The surface this binder covered was a stretch of beta strands, rich in aromatic and other hydrophobic side chains and bordered by acidic loops. It belonged to a DUF6881 domain-containing protein from Rubellimicrobium.

The target had this sequence: MRYYLATWAEPAPDEPVWMALEIEEDGSCPRLIEHFELGWTGTREAWREESDSLLDDPFDPEAAAEDPGLTLREIPAESFAALWEAQETDPPEEE

The binder, an 83-residue miniprotein, started as this: NEELRKFLETLEIAFNRYKENGGEYKKSKSFPPPPKRYRRYLRRKIAELAGIPAPKGLKNLSLEEKDKVIKKFVKEVKKKLAQ

Structure prediction before any mutation:
Amino acid sequence: MRYYLATWAEPAPDEPVWMALEIEEDGSCPRLIEHFELGWTGTREAWREESDSLLDDPFDPEAAAEDPGLTLREIPAESFAALWEAQETDPPEEE
Amino acid sequence: NEELRKFLETLEIAFNRYKENGGEYKKSKSFPPPPKRYRRYLRRKIAELAGIPAPKGLKNLSLEEKDKVIKKFVKEVKKKLAQ
């Protein structure tokens, strides 16, 4: 299991400023955290979305590193865990 | 009003992408549409900043009905911004 922090230099208003990714050996993404400029951070889990991965294709860190608008860094598992545990559960969705 | 304008712009962009994807999230290497929780957060913040009620009762609406509700809300907010 490897962990990455992806940061976009010029995100669109509705795109994340950064995303933390949990990546398995086969490139699947079971968990991610996304943060938006207007102060919202959210967690996603592949199993909650009835999938094996949050990505359609296996994560390719070399391809991501070649994107000029994206900065990719590998992060410690502890850093991802700290970010994950800091997130609050959203209130029930209003109907 | 600059803060309100940024939130409103963000909501409009986010909702347009939601509509373009047929009202669903897609998994992708590229960005998916913003999550439902983020769009709800945006609506709540806009309503608070504009001093008007947030839209309610969206859960069981069709995509077309949701569009009408959101467009009405946006129009009301833009009236506040024009003052």

Nobody measured binding here; every structure and every outcome came from a model that predicts structures.

At the start, the binder's first helix lay against the target's Pro13, Asp14 and Leu38. A proline-rich loop then crossed the strands, setting Phe31 on the target's Trp8 and Met19, and the second helix brought Tyr38 and Tyr41 up to the target's Trp40. Each variant was made from the best design so far, which I'll call the parent.

We begin with serine in place of Pro35, in the loop, and tryptophan in place of Tyr38, in the second helix. Together, these swaps improved predicted binding. The proline had rested on the target's Phe36 and Trp40, whereas serine hydrogen-bonded to its Glu34 and lay against its Arg44. Tryptophan kept the tyrosine's contacts with the target's Phe36 and Trp40, and its larger ring also reached Asp14. Either swap could have helped, and both were carried forward.

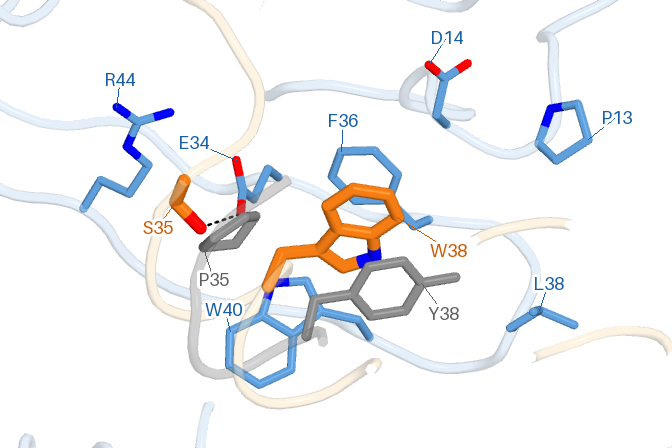
Serine in place of Pro35 and tryptophan in place of Tyr38 near the target's Glu34, Phe36 and Trp40, with old side chains gray, new ones orange and target residues blue. In every panel, a dashed line is a polar contact in that particular model; some don't hold up in repeat predictions, and the text doesn't count them.

In the variant with leucine in place of Trp38, the modelled interaction was weakened. Leucine touched the same target residues, Asp14, Phe36 and Trp40, but the binder's Ser35 lost its hydrogen bond to the target's Glu34. A broad, flat ring probably covered this aromatic patch better, and may have steadied the neighboring loop too.

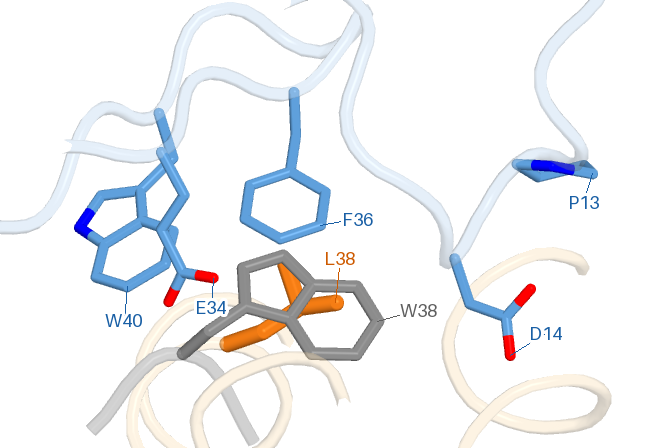
Leucine in place of Trp38, beside the target's Asp14, Phe36 and Trp40.

With isoleucine in place of Pro33, in the loop, predicted binding was weaker than for the parent. Both residues made a backbone hydrogen bond to the target's Arg44, so the contacts didn't explain the loss. Proline restricts the backbone, though, and it may have held the loop in a useful shape.

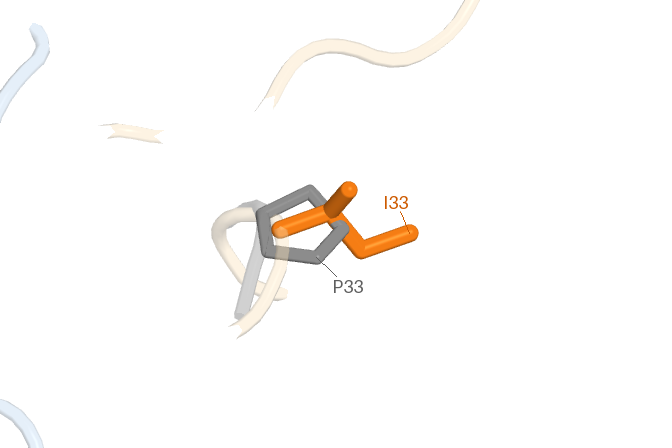
Isoleucine in place of Pro33, with no target residue near enough to be drawn.

One position earlier, tyrosine in place of Pro32 was computed to be unfavorable for binding. Proline had nestled among the target's Met19, Leu32, Arg44 and Leu55. Tyrosine kept Met19 but traded the others for Pro16 and a hydrogen bond to Glu34, while the binder's Pro34 came off the target's Phe36. Apparently the new bond couldn't make up for a compact, largely hydrophobic fit.

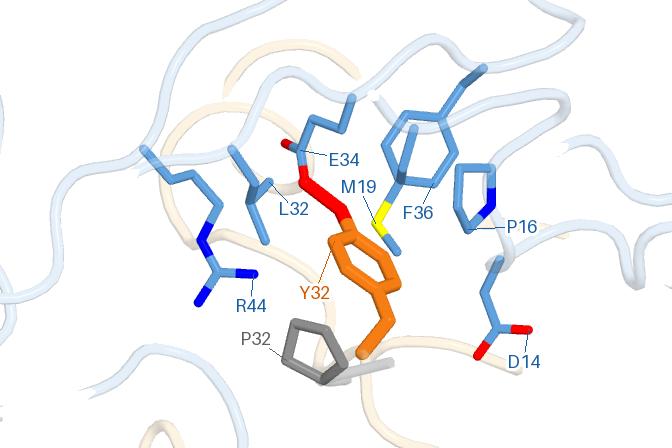
Tyrosine in place of Pro32, among the target's Pro16, Met19, Leu32 and Glu34.

From what the model said, arginine in place of Tyr41, in the second helix, likely diminished binding a great deal. Tyrosine had leaned on the target's Trp40. With arginine, the binder couldn't be placed reliably, so I have no new contacts to describe. One reading is that a flexible, charged chain was a poor substitute for a ring against that tryptophan.

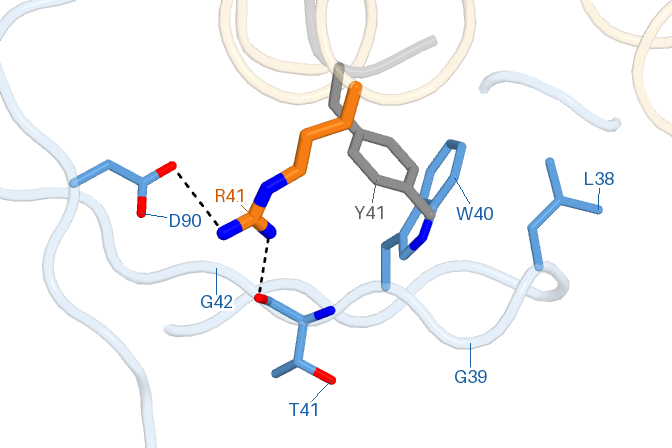
Arginine in place of Tyr41, with the target's Leu38, Trp40 and Asp90.

So here's how it went with alanine in place of Ser35: the variant was predicted to bind worse. Alanine still touched the target's Arg44 and bonded to its Glu34 through the backbone, but it had no hydroxyl to offer that carboxylate. This suggested that the serine's side chain was useful in its own right.

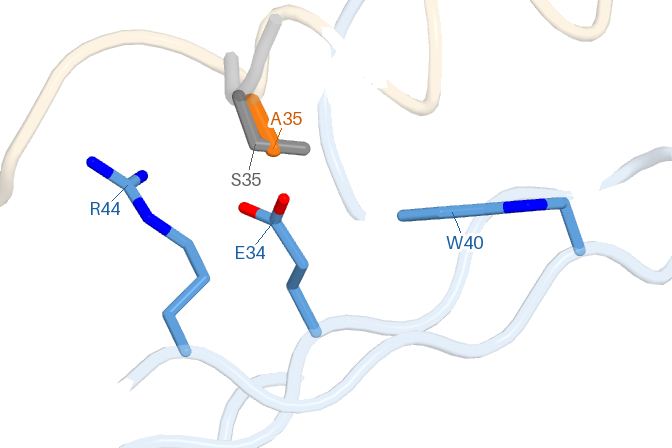
Alanine in place of Ser35, near the target's Glu34, Trp40 and Arg44.

Over in the first helix, histidine in place of Arg17 improved predicted binding. Arginine had formed salt bridges with the target's Asp14 and Glu15, and histidine only grazed Asp14. Elsewhere, the binder's Ser35 gained a backbone hydrogen bond to the target's Glu34, and its Lys27 stopped packing against the target's Asp56. These changes didn't readily explain the gain, although exposed salt bridges are often worth little, because water competes for both charges. The histidine was kept.

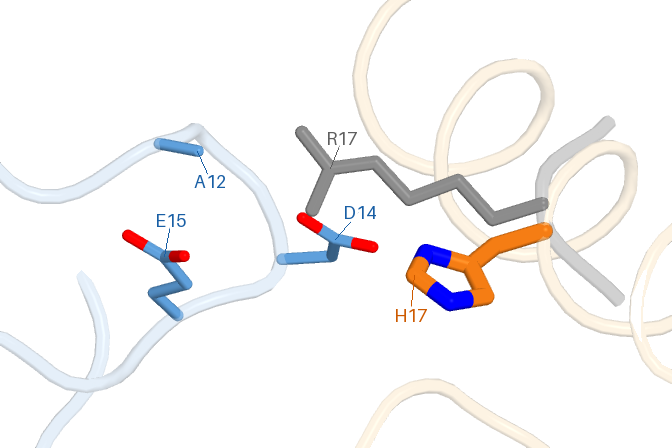
Histidine in place of Arg17, next to the target's Asp14 and Glu15.

In the variant with leucine in place of Ser30, in the loop, and tyrosine in place of Trp38, the computed interaction was greatly weakened. Serine had touched the target's Ala64, and leucine added Ala63. Tyrosine held on to the target's Phe36 and Trp40 but fell short of Asp14. The first helix gained contacts, while the binder's Lys27 lost its salt bridge to the target's Asp56. The result fitted a preference for tryptophan, but the blame couldn't be divided between the swaps.

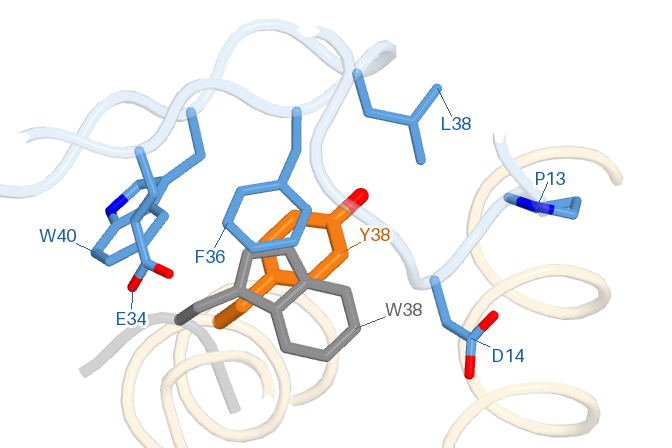
Tyrosine in place of Trp38, with the target's Asp14, Phe36 and Trp40.

With leucine in place of Ile13, in the first helix, binding was expected to be weaker than for the parent. Isoleucine had lain against the target's Pro13 and Asp14. Leucine kept only Pro13, and the binder's Ser35 lost its backbone bond to the target's Glu34. The two side chains are the same size, so the position of the branch may have mattered.

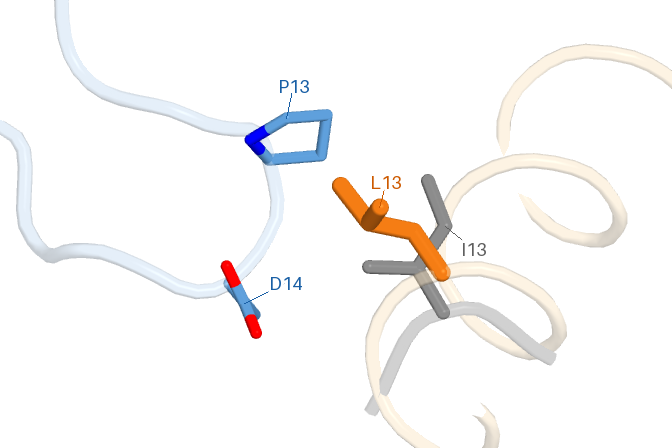
Leucine in place of Ile13, beside the target's Pro13 and Asp14.

Back in the loop, lysine in place of Ser28 was favorable for predicted binding. Serine had made no lasting contact, whereas lysine lay against the target's Trp8 and formed a salt bridge with its Glu15. That plausibly used both parts of a lysine, the hydrocarbon stem and the charged tip. The binder's Lys29 also gained a salt bridge to the target's Asp67, though Ser30 and Phe31 gave up contacts with target alanines. This variant became the parent.

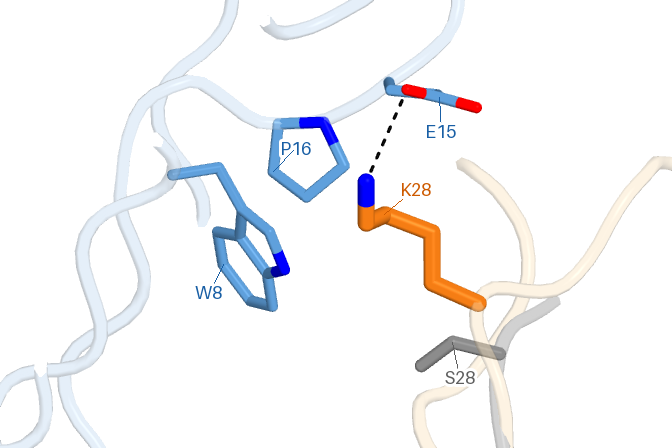
Lysine in place of Ser28, near the target's Trp8, Glu15 and Pro16.

According to the model, phenylalanine in place of Lys6, in the first helix, likely diminished binding sharply. Lysine had packed against the target's Leu38, which the ring hardly reached. The binder's Lys29 lost its salt bridge and Tyr41 its hydrogen bond to the target's Leu38 backbone, although Arg37 paired with the target's Asp90. Perhaps removing a positive charge was costly against so acidic a partner, with little packing in return.

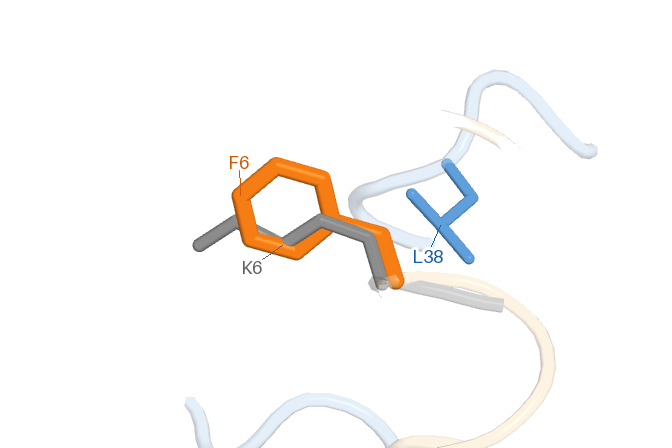
Phenylalanine in place of Lys6, by the target's Leu38.

Here's the story with proline in place of Lys29 and tryptophan in place of Phe31: this loop variant was predicted to bind far worse. Proline gave up the salt bridge to the target's Asp67 and merely brushed Asp56 and Asp57. Tryptophan kept the target's Trp8 and Leu21 but exchanged Leu55 and Phe59 for Met19. The binder's Lys26 and Lys27 lost salt bridges too, and Lys6 left the target's Leu38. The loop seemed to have been unseated, and either swap could have done it.

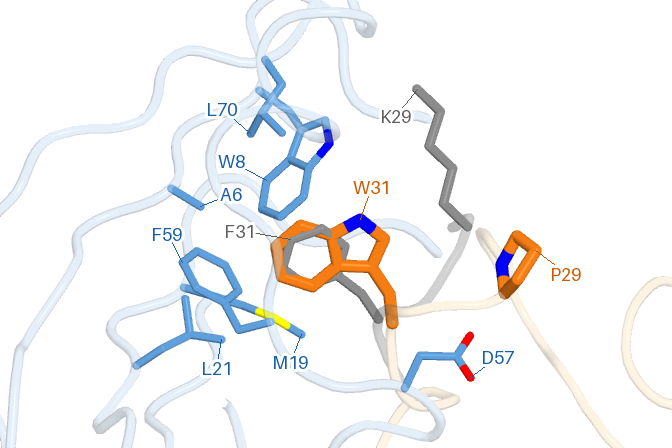
Proline in place of Lys29 and tryptophan in place of Phe31, among the target's Trp8, Met19, Leu21, Asp57 and Phe59.

Glutamine in place of both Ser30 and the binder's Arg44 had no appreciable effect on predicted binding. In the loop, contact moved from the target's Asp57 to Phe59, with a hydrogen bond to the Asp60 backbone. In the second helix, the salt bridge to the target's Glu95 disappeared. A gain may have cancelled a loss, or neither may have mattered much. The parent stayed as it was.

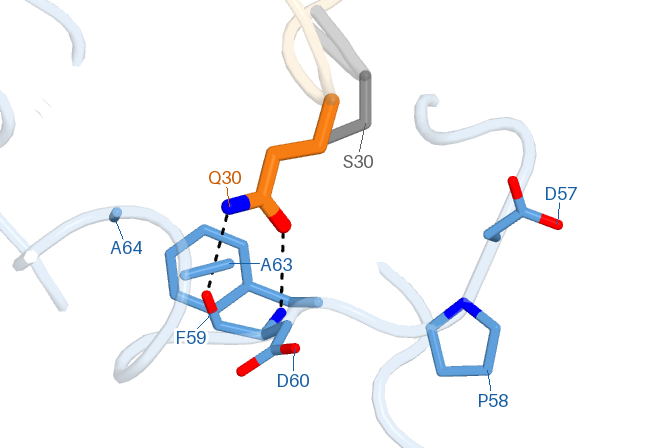
Glutamine in place of Ser30, near the target's Asp57, Phe59 and Asp60.

In the variant with histidine in place of Ala14, in the first helix, the modelled interaction was weakened. Alanine had scarcely met the target's Asp14, while histidine packed against it and made a hydrogen bond. The binder's Arg37 also gained a salt bridge to the target's Asp90. You couldn't have read this outcome from the contacts, which looked like gains.

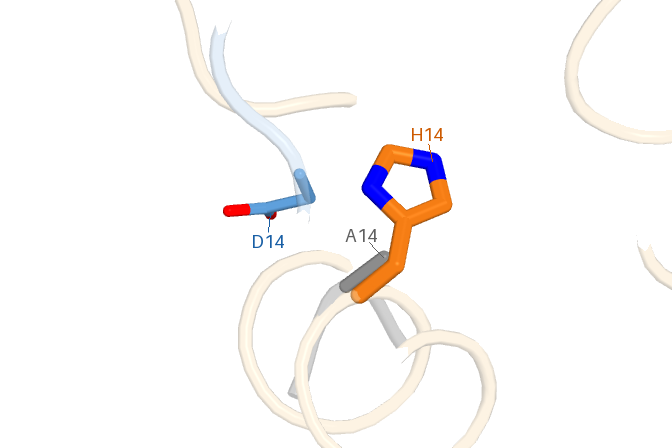
Histidine in place of Ala14, beside the target's Asp14.

With leucine in place of Ile13, now on the parent carrying Lys28, predicted binding was weaker. This time leucine kept both Pro13 and Asp14 of the target, and the binder's Phe31 picked up the target's Ala6. So losing Asp14 couldn't account for both leucine results, and a subtler preference for isoleucine's shape seemed more likely.

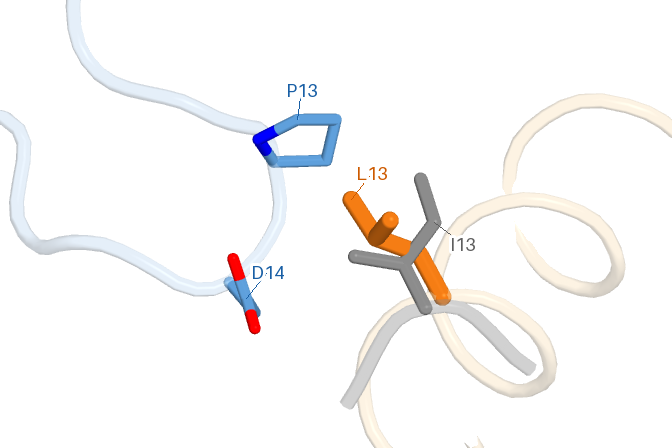
Leucine in place of Ile13, with the target's Pro13 and Asp14.

Histidine in place of both Ala14 and Arg40, one in each of the two contacting helices, was computed to be unfavorable. His14 again hydrogen-bonded to the target's Asp14. Arginine had rested on the target's Glu95, whereas His40 only skimmed Glu94 and Glu95. Because the swap at position 14 had been unfavorable alone, this told us little about the arginine.

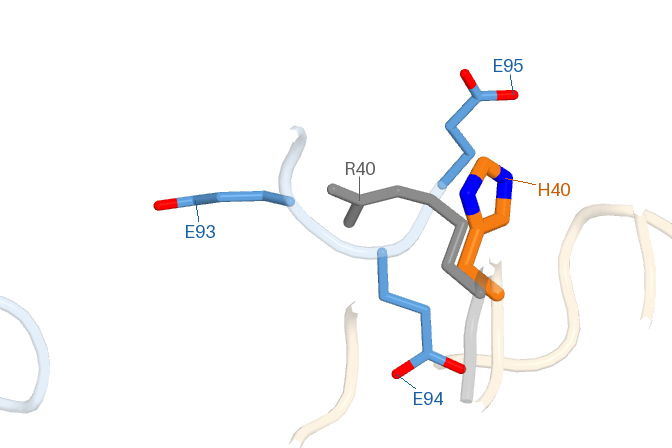
Histidine in place of Arg40, near the target's Glu93, Glu94 and Glu95.

Going by the model, histidine in place of Tyr41 likely left binding about the same. Histidine lost the tyrosine's hydrogen bond to the backbone of the target's Leu38 but stayed against its Trp40. Set beside the arginine variant at this position, that suggested the ring mattered more than the hydroxyl. The parent kept its tyrosine.

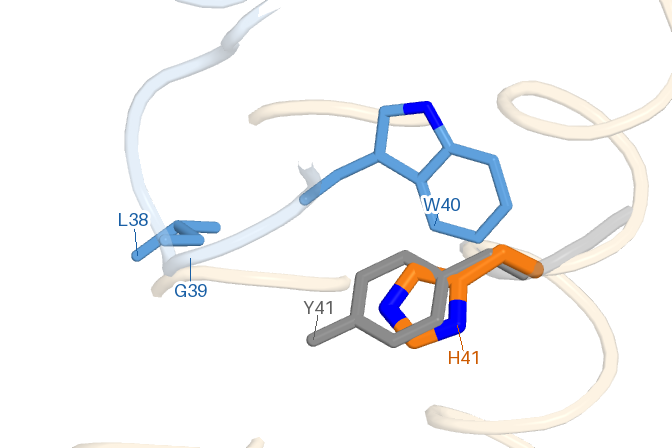
Histidine in place of Tyr41, beside the target's Leu38, Gly39 and Trp40.

And here's the deal with alanine in place of Pro33 and phenylalanine in place of Leu58: the variant was predicted to bind far worse. Alanine preserved the backbone bond to the target's Arg44, and position 58, in a later loop, had no stable contact before or after. Yet the binder's Lys6 left the target's Leu38 and Lys26 lost its salt bridge to the target's Glu15, while Thr10 and Phe31 gained some packing. A looser loop would fit both replacements of Pro33, but the phenylalanine may also have disturbed the binder's fold.

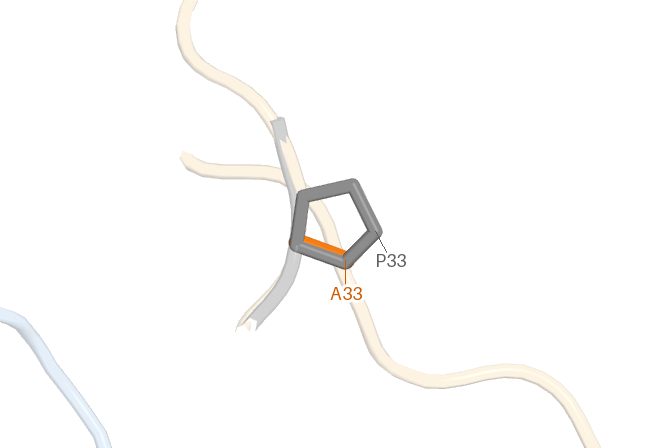
Alanine in place of Pro33, with no target residue close enough to appear.

The best design, then, carried histidine in place of Arg17, lysine in place of Ser28, serine in place of Pro35 and tryptophan in place of Tyr38. It was predicted to bind far better than the starting design, with a confidently modelled interface in which His17 now hydrogen-bonded to the target's Asp14.

Its sequence was this: NEELRKFLETLEIAFNHYKENGGEYKKKKSFPPPSKRWRRYLRRKIAELAGIPAPKGLKNLSLEEKDKVIKKFVKEVKKKLAQ

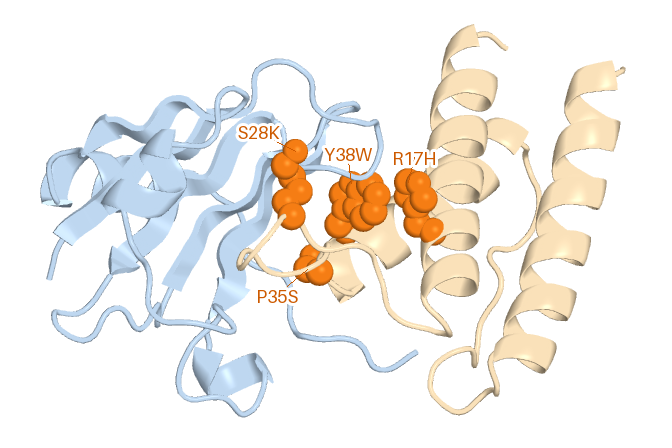
The whole final complex, with the target pale blue, the binder pale orange and the side chains that differ from the start as orange spheres.

So what did this target want from a binder? Across the strands, the predictions favored a closely fitted loop: Phe31 among the target's Trp8, Leu21, Leu55 and Phe59, prolines at 32 and 33, and a serine hydroxyl at 35 for the target's Glu34. In the second helix, they favored a large aromatic at 38 over the target's Phe36 and Trp40, and a ring at 41, either tyrosine or histidine. Along the acidic border they favored lysine at 28, within a run of lysines from 26 to 29 that paired with the target's Glu15, Asp56 and Asp67. The first helix did best with Lys6, Ile13, Ala14 and His17.

The things to avoid, on these predictions, were bulky rings at binder positions 6, 14 and 32, leucine at 13 or 38, arginine at 41, and the loss of Pro33 or the Ser35 hydroxyl. Extra polar contacts were no guarantee of a gain, and the favored design made them while keeping its loop and aromatic rings seated on the strands.